Mutating an antibody Fv against a fungal SHSP domain

The surface this antibody Fv covers is a patch of β-strands, bordered by loops and short helical segments, on an SHSP domain-containing protein from Agaricomycetes. Every structure and every effect on binding described here is a computed prediction, not a measurement.

Target sequence: MCLRTSPSEYKFIAHLREGLSPEMVTVYAKRRCRLAIVVDAWHLEQDSHHEWEIAFTPQDVDMASIRAHLESDGQLNVTVQRRREADPENISPPMFL

Starting Fv: VH: QVQLQESGPGLVKPSETLSLTCTVSGFSVSRADPHWVRQAPGKGLEWLGVIFRDGNTNYNTPFTSRLTISVDTSKNQFSLKLSSVTAADTAVYYCARPQAYFLPHWGQGTLVTVSS VL: EIVLTQSPDFQSVTPKEKVTITCRASQSVYYSLHWYQQKPDQSPKLLIKHVSQLHSGIPSRFSGSGSGTDFTLTINSLEAEDAATYYCQQYENKRMTFGQGTKLEIK

Predicted complex (target, then binder):
Amino acid sequence: MCLRTSPSEYKFIAHLREGLSPEMVTVYAKRRCRLAIVVDAWHLEQDSHHEWEIAFTPQDVDMASIRAHLESDGQLNVTVQRRREADPENISPPMFL
Amino acid sequence: QVQLQESGPGLVKPSETLSLTCTVSGFSVSRADPHWVRQAPGKGLEWLGVIFRDGNTNYNTPFTSRLTISVDTSKNQFSLKLSSVTAADTAVYYCARPQAYFLPHWGQGTLVTVSS
Amino acid sequence: EIVLTQSPDFQSVTPKEKVTITCRASQSVYYSLHWYQQKPDQSPKLLIKHVSQLHSGIPSRFSGSGSGTDFTLTINSLEAEDAATYYCQQYENKRMTFGQGTKLEIK
């Protein structure tokens, strides 16, 4: 999974199997400014589950802004909006847990 | 492609046990945490409980003494037993499959009437 | 137990109007609040997950907002087929609850 950073957003990119349906991807906010990304290909017997958890600096992001889009080629894009009030000197990069 | 289907008797006598089965396809019950939810006529949705893939259960508080949820992996089914039923247990019963903390997959529901 | 209280219980609405339904939780559920639509004699249909994320196939006129204890479902331009009962749902501490429901009818 790759991270692209801009002043206004973080974008996480994963290359999944082709033919997964959007219902197999769940993206949600957890407490303490954590983002969970879960892929559950429930029709597969093996390699059916992938999970990422990312931690943000508390003042950096708007946790209500989390969006996900799965493209037909299997590219998953997950975006989180950054807060304008965040002090750049006090922001740590997102950390994969 | 994911399908859940409730089945069982539509009529149950008071004091007896209500017994329902949910037959599923498109996924394995051994890799899911199935839920039961009911809805009395004209009323809201009421969560009954869940069976986790590790075999542990969690039941809604009013039902802890009367409710049993179980799984049959060989038939790809899970089931509900509610003992000592009264007219208050008359409802449409739904089985459902969660994803994370919400329920995107529901059965069609089956009405169970508790009557003499 | 986390109680979800919806408002209003019932609303008569006109097509193309903006409709707002609220859900209040008795304890914080953070962003773990979800919305369902149920039409007569049908199973509930997932609309919105985790406050604001539209489920696959749901029209963009539906939106959600809020956090903690106060949440809102909005229908920006009501369509006739949106006449239904709407439920909010949470699942903290492995115990699920639903709001009591909000019924929308067409005037």
């Amino acid at each position: 999974m790759c991270l692209r950073t801009s002043p206004s957003e973080y974008k996480f990119i994963a290359h999944l199997r082709e033919g997964l349906s959007p219902e197999m991807v769940t993206v949600y906010a957890k407490r303490r400014c954590r983002l969970a990304i879960v892929v559950d290909a429930w029709h597969l017997e093996q390699d059916s589950h992938h999970e990422w958890e990312i931690a943000f600096t508390p003042q950096d992001v708007d946790m209500a802004s989390i969006r996900a889009h799965l493209e037909s080629d299997g590219q998953l894009n997950v975006t989180v909006q950054r807060r304008r009030e965040a002090d750049p000197e006090n922001i740590s990069p997102p950390m994969f847990l | 492609q994911v399908q859940l289907q409730e089945s069982g008797p539509g009529l149950v006598k008071p004091s007896e046990t209500l017994s329902l089965t949910c037959t599923v396809s498109g996924f394995s019950v051994s890799r899911a945490d199935p839920h039961w939810v009911r809805q009395a006529p004209g009323k809201g949705l009421e969560w009954l409980g869940v069976i986790f893939r590790d075999g542990n259960t969690n039941y809604n508080t009013p039902f802890t003494s009367r409710l049993t949820i179980s799984v049959d992996t060989s038939k790809n089914q899970f089931s509900l037993k509610l003992s000592s039923v009264t007219a208050a247990d008359t409802a449409v019963y739904y089985c459902a499959r969660p994803q994370a903390y919400f329920l995107p997959h529901w059965g069609q529901g089956t009405l169970v009437t508790v009557s003499s | 137990e986390i109680v979800l209280t919806q408002s209003p219980d019932f609303q008569s609405v006109t097509p193309k109007e903006k409709v707002t339904i609220t859900c209040r939780a008795s304890q914080s559920v953070y962003y773990s609040l979800h919305w369902y639509q149920q039409k007569p004699d049908q199973s509930p249909k997932l609309l919105i997950k985790h406050v604001s994320q539209l489920h696959s196939g749901i029209p963009s006129r539906f939106s959600g907002s809020g956090s903690g204890t106060d949440f809102t479902l909005t229908i920006n331009s009501l369509e006739a087929e949106d006449a239904a009962t709407y439920y909010c749902q949470q699942y903290e501490n492995k115990r699920m609850t639903f709001g009591q429901g909000t019924k929308l009818e067409i005037k």

Binder residues carry the prefix HC or LC, for heavy or light chain, and residues without a prefix belong to the target. Numbering runs sequentially along each chain and follows no antibody scheme. The HC lies over the strand residues Thr26, Tyr28 and Asp40 and the loop residue Trp42, while the LC covers Val27 through Arg31 and the helical Met63 and Ala64. Each step is compared with the parent, the best design so far, and its mutations are carried forward only if the variant becomes the new parent.

Once HC Gln99→Val is in the sequence, predicted affinity is about the same. In CDR-H3, the glutamine hydrogen-bonds to Thr26 and the backbone of Glu23. Valine gives up these bonds and rests against Trp42, apparently an even trade of polar for nonpolar contact. The parent stays.

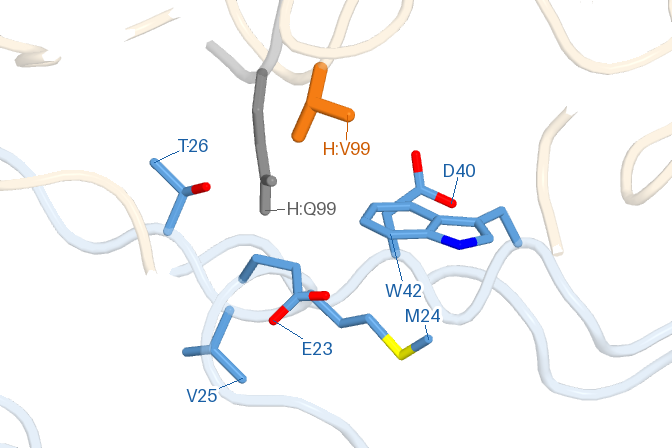
HC Gln99→Val near Glu23, Thr26 and Trp42, with the old side chain gray, the new one orange and target residues blue. Dashes in these pictures mark polar contacts in a single prediction; the text follows the consensus of the predictions, so the two can differ.

With LC Val29→Asp + LC Tyr31→Met installed, the Fv is predicted to be a far inferior binder. In the parent's CDR-L1, the valine only grazes target Arg31, while the tyrosine lies against Ala29, Met63 and Ala64. The variant cannot be placed reliably on the target. Losing the ring could be responsible, as could putting a charge in place of a nonpolar side chain.

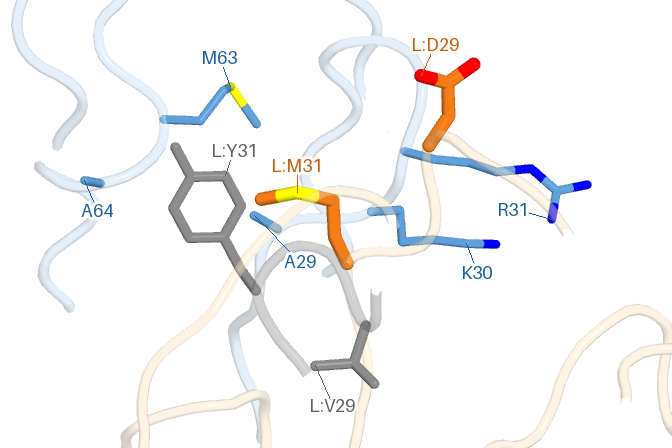
LC Val29→Asp + LC Tyr31→Met beside target Ala29, Arg31, Met63 and Ala64.

If we introduce HC Arg31→Asn + LC Tyr31→Ile, we can expect looser binding. The CDR-H1 arginine only brushes Trp42, Leu44 and Glu45, and asparagine gains a hydrogen bond to the Glu45 backbone. Isoleucine keeps Ala29 but no longer reaches Met63 or Ala64, a loss that may outweigh the new bond.

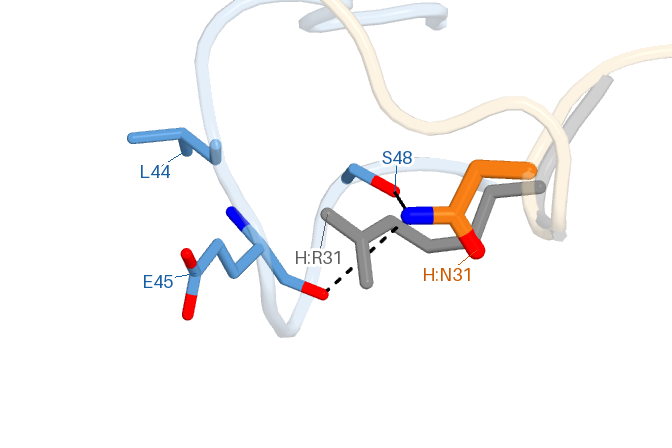
HC Arg31→Asn near target Leu44, Glu45 and Ser48, with the parent laid onto the variant's pose.

The LC Tyr30→Phe variant is modelled as about as strong a binder as the parent, which stays. Either ring at this CDR-L1 position lies along target Ala29, Lys30 and Arg31, suggesting that the hydroxyl adds little. Elsewhere, HC Ala100 leaves Thr26 at no evident cost.

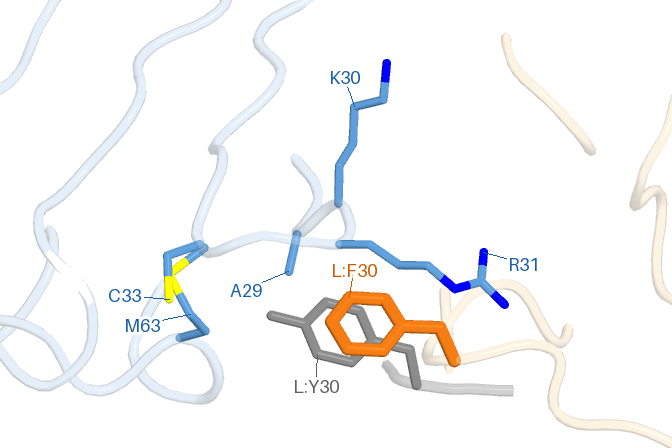
LC Tyr30→Phe beside target Ala29, Lys30 and Arg31.

The change LC Val29→Ile + LC Tyr30→His loosens the Fv's predicted hold. Isoleucine loses the valine's faint touch on target Arg31. Histidine still meets that arginine but releases Ala29 and Lys30, and the backbone hydrogen bond from LC Ser28 to the arginine disappears. A smaller, more polar ring may cover this stretch less well, though the mutations are not tested separately.

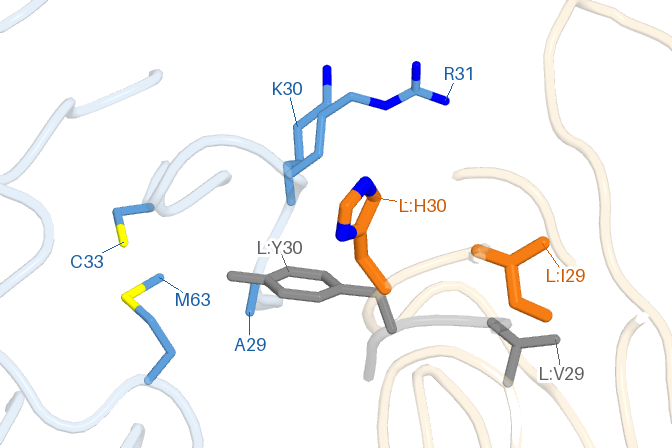
LC Val29→Ile + LC Tyr30→His with target Ala29, Lys30 and Arg31.

Once HC Arg97→Lys + LC Val29→Tyr are in the sequence, computed affinity is much lower. The CDR-H3 arginine forms a salt bridge with Asp40 and leans on Trp42. Lysine keeps the charge but lacks the flat guanidinium group, and tyrosine adds bulk where valine hardly meets the target. Either could do harm, and the variant yields no dependable complex to distinguish them.

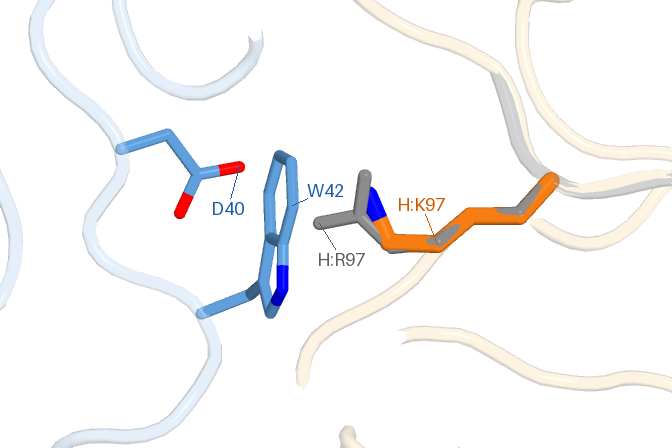
HC Arg97→Lys near target Asp40 and Trp42, with the variant laid onto the parent's pose.

With HC Arg53→Lys + LC Ser52→Asn installed, the Fv is predicted to be a superior binder. Neither side chain at HC 53, in CDR-H2, makes lasting contact with the target. In CDR-L2, the serine only skims Ala64 and Arg67, whereas the longer asparagine hydrogen-bonds to the Ala64 backbone. That bond is a plausible source of the gain, although its effect is not isolated. Both mutations pass into the new parent.

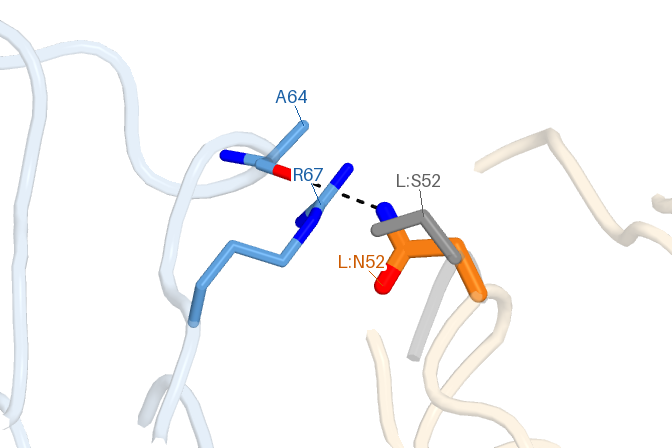
LC Ser52→Asn beside target Ala64 and Arg67.

If we introduce HC Arg31→Lys + LC Ser28→Trp, the prediction is much looser binding. In this parent, HC Arg31 hydrogen-bonds to Ser48 and the Leu44 backbone, and the LC Ser28 backbone bonds to target Arg31. No trustworthy pose emerges for the variant. Lysine may fail to reproduce the arginine's bonds, or the large indole may displace CDR-L1.

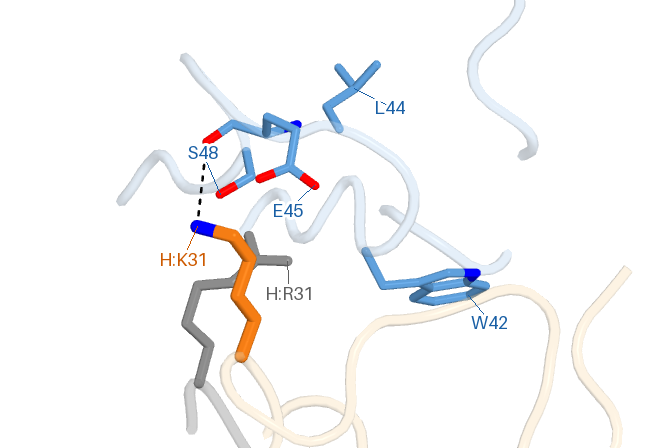
HC Arg31→Lys near target Trp42, Leu44, Glu45 and Ser48.

Built from the same parent, the HC Gly26→Leu variant is modelled as the weaker binder. Like glycine, leucine only grazes Trp42 and His43, so its bulk adds no real packing, and HC Arg31 loses its bond to the Leu44 backbone. Glycine allows backbone angles that other residues resist, and CDR-H1 may depend on that freedom.

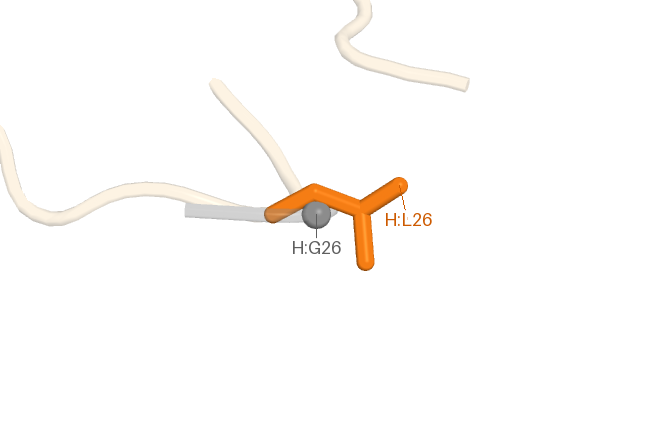
HC Gly26→Leu, with no target residue close enough to be drawn.

The change HC Pro98→Leu + LC His50→Gln tightens the predicted hold. Neither proline nor leucine at this CDR-H3 position engages the target steadily, and in CDR-L2 glutamine rests on Tyr28 as histidine does. The visible gain is nearby, where LC Asn52 adds a hydrogen bond to Arg67. The loops may settle differently, but the contacts do not reveal which mutation is responsible. This variant becomes the parent.

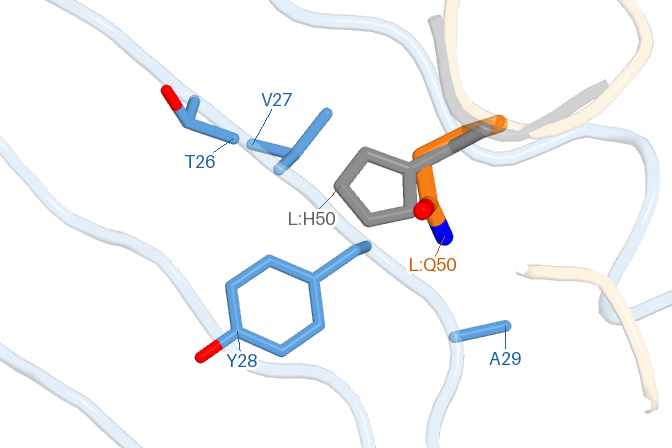
LC His50→Gln beside target Thr26, Val27, Tyr28 and Ala29.

Once HC Arg97→Tyr + LC His55→Arg are in the sequence, affinity is expected to be lower. Tyrosine loses both the salt bridge to Asp40 and the contact with Trp42. In CDR-L2, the new arginine pairs with Glu23, which histidine scarcely reaches. A salt bridge there seems not to compensate for what HC Arg97 provides.

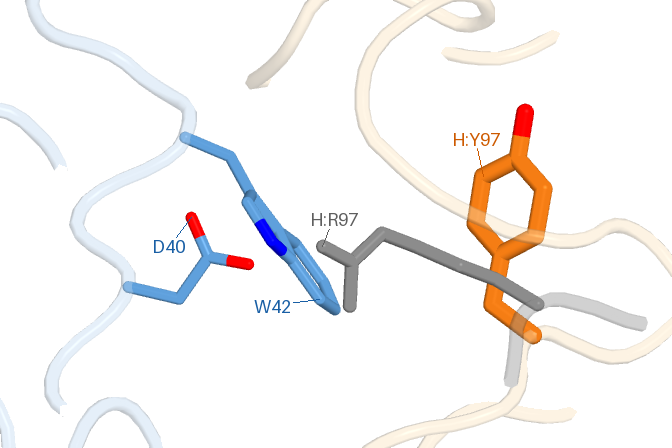
HC Arg97→Tyr near target Asp40 and Trp42.

With HC Arg31→Gly + LC Tyr31→Asn installed, the Fv is computed to be a far poorer binder. Glycine forfeits the arginine's hydrogen bonds to the backbone of Leu44 and Glu45. Asparagine bonds to the Ala29 backbone but abandons the tyrosine's packing on Ala29, Met63 and Ala64. LC Tyr30 also leaves Ala29, and LC Asn52 loses its bonds to Ala64 and Arg67, so the ring at LC 31 may help position its neighbors.

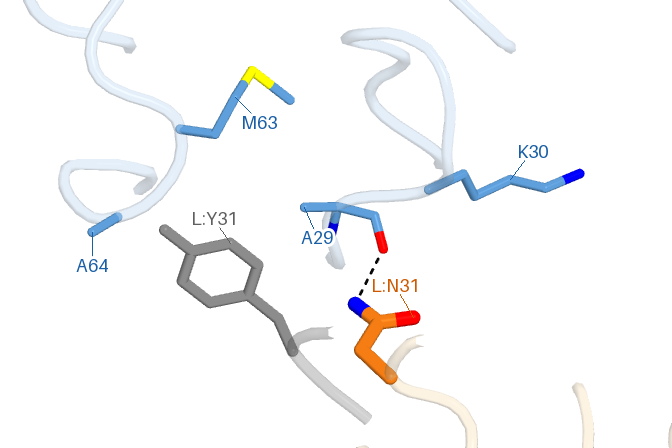
LC Tyr31→Asn with target Ala29, Lys30, Met63 and Ala64.

If we introduce HC Gln99→Phe, we can expect tighter binding. The glutamine's hydrogen bonds to Thr26 and the Glu23 backbone give way to a ring lying against Met24, Val25, Thr26, Val38, Asp40 and Trp42. Valine here, in an earlier parent, reaches only Trp42 and brings no gain, so the benefit probably requires a nonpolar side chain broad enough to span the strands. The phenylalanine is carried forward in the new parent.

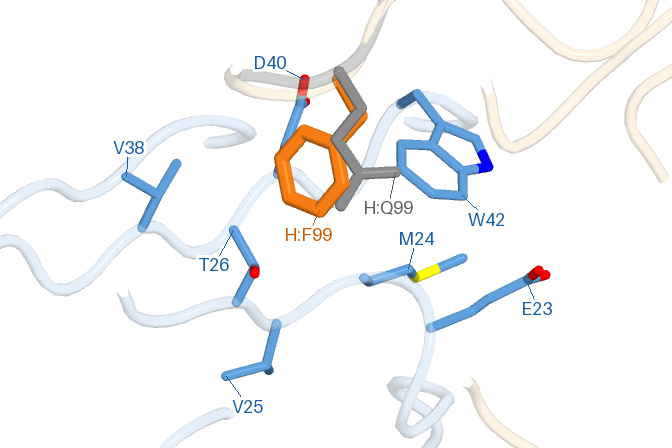
HC Gln99→Phe among target Met24, Val25, Thr26, Val38, Asp40 and Trp42.

The LC Tyr30→Phe + LC Tyr31→Leu variant is predicted to bind more weakly than this parent. Phenylalanine again preserves the contacts with target Ala29, Lys30 and Arg31, while leucine keeps Met63 and Ala64 but loses Ala29. Since the phenylalanine alone is neutral in an earlier step, leucine is the likelier cause. Isoleucine and leucine each cover one side of a patch that tyrosine bridges.

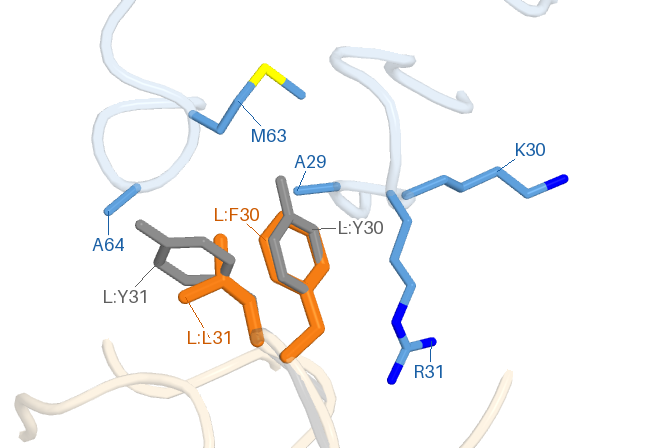
LC Tyr30→Phe + LC Tyr31→Leu beside target Ala29, Arg31, Met63 and Ala64.

The change HC His105→Trp greatly loosens the computed hold. At the end of CDR-H3, tryptophan meets Trp42 as histidine does, but HC Arg97 and HC Phe99 lose their contact with it. The larger ring appears to crowd them away, and a new hydrogen bond from LC Ser56 to Glu23 does not make up the difference.

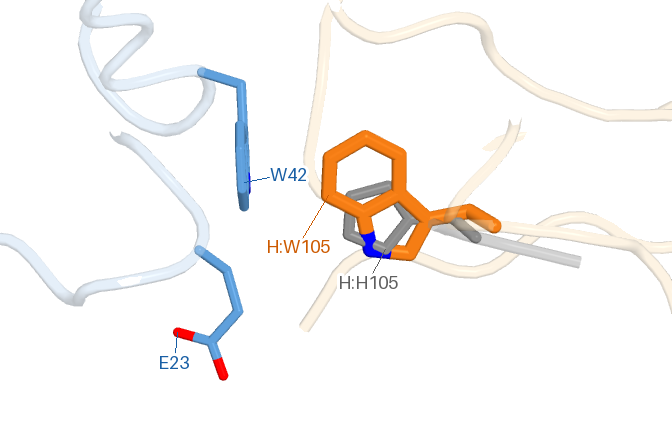
HC His105→Trp near target Glu23 and Trp42.

Once LC Tyr30→Gln is in the sequence, predicted affinity is much lower. Glutamine retains target Arg31 but loses Ala29 and Lys30, and the LC Ser28 backbone no longer bonds to that arginine. Histidine shows the same losses and phenylalanine avoids them, which suggests that a six-membered aromatic ring both covers this stretch and steadies CDR-L1.

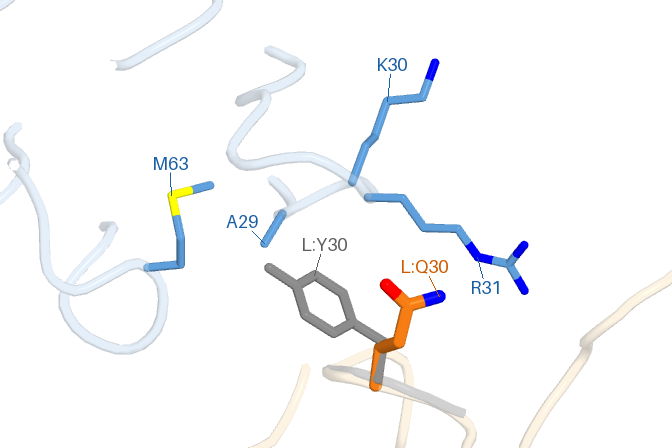
LC Tyr30→Gln beside target Ala29, Lys30 and Arg31.

With HC His105→Ile + LC Lys49→Leu installed, the Fv is expected to be a far inferior binder. The parent's histidine lies against Trp42, and its framework lysine only brushes Val25 and Thr26. Branched isoleucine may fit poorly where a flat ring sits, but the variant has no reliable pose, so the cause remains open.

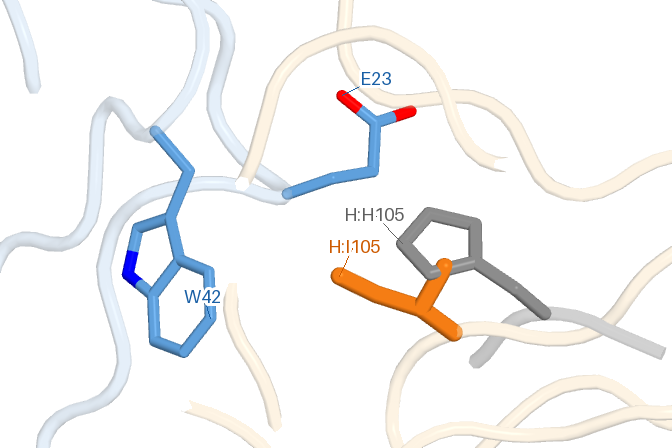
HC His105→Ile near target Glu23 and Trp42.

If we introduce HC Arg97→Tyr + HC Phe102→Ser, modelled binding is much looser. Tyrosine again lets go of Asp40 and Trp42, the small serine loses the phenylalanine's contact with Thr26, and HC Phe99 slips off Val25. HC Arg31 now pairs with Asp40 and meets Trp42, and HC Ala100 reaches Thr26, but these substitutes apparently cannot replace the original CDR-H3 contacts.

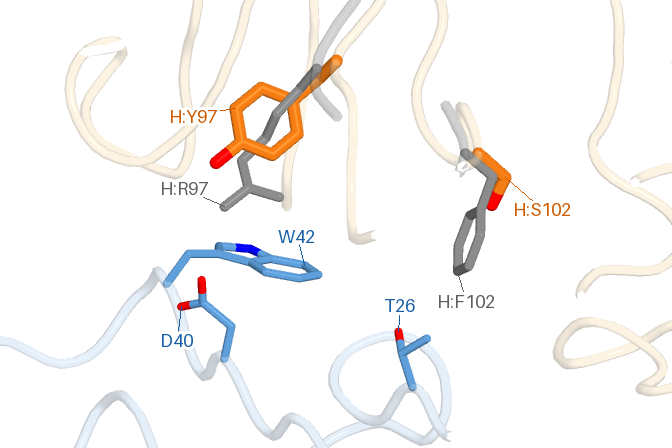
HC Arg97→Tyr + HC Phe102→Ser with target Thr26, Asp40 and Trp42.

The best design of the series carries HC Arg53→Lys + HC Pro98→Leu + HC Gln99→Phe + LC His50→Gln + LC Ser52→Asn. It is predicted to bind far better than the starting Fv, and its interface is modelled with confidence.

Its sequence: VH: QVQLQESGPGLVKPSETLSLTCTVSGFSVSRADPHWVRQAPGKGLEWLGVIFKDGNTNYNTPFTSRLTISVDTSKNQFSLKLSSVTAADTAVYYCARLFAYFLPHWGQGTLVTVSS VL: EIVLTQSPDFQSVTPKEKVTITCRASQSVYYSLHWYQQKPDQSPKLLIKQVNQLHSGIPSRFSGSGSGTDFTLTINSLEAEDAATYYCQQYENKRMTFGQGTKLEIK

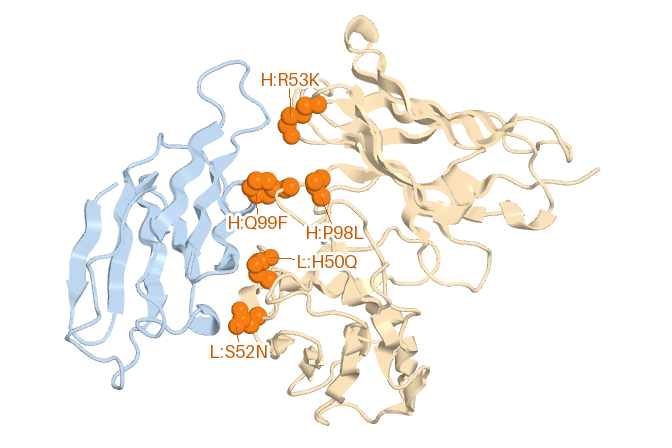
The whole final complex, with the target pale blue, the binder pale orange and side chains that differ from the start as orange spheres.

On the HC side, the predictions favor a close-fitting cluster around Asp40 and Trp42: arginine at HC 97 for charge and packing, phenylalanine at HC 99 to span the strands, and a compact histidine at HC 105. HC Val2 and HC Phe27 also flank Trp42, HC Tyr101 and HC Phe102 cover Tyr28 and Thr26, and HC Arg31 reaches the loop at Leu44. On the LC side, they favor tyrosine or phenylalanine at LC 30 and tyrosine at LC 31 to bridge Ala29 and the helix. Asparagine at LC 52 and glutamine at LC 50 also appear to suit the site, although each arrives with a partner mutation.

The predictions argue against smaller or more polar replacements for the CDR-L1 rings, extra bulk at HC 105 or HC 26, and giving up HC Arg97. Across these variants, a new hydrogen bond or salt bridge accompanies a predicted gain only when the surrounding packing is preserved.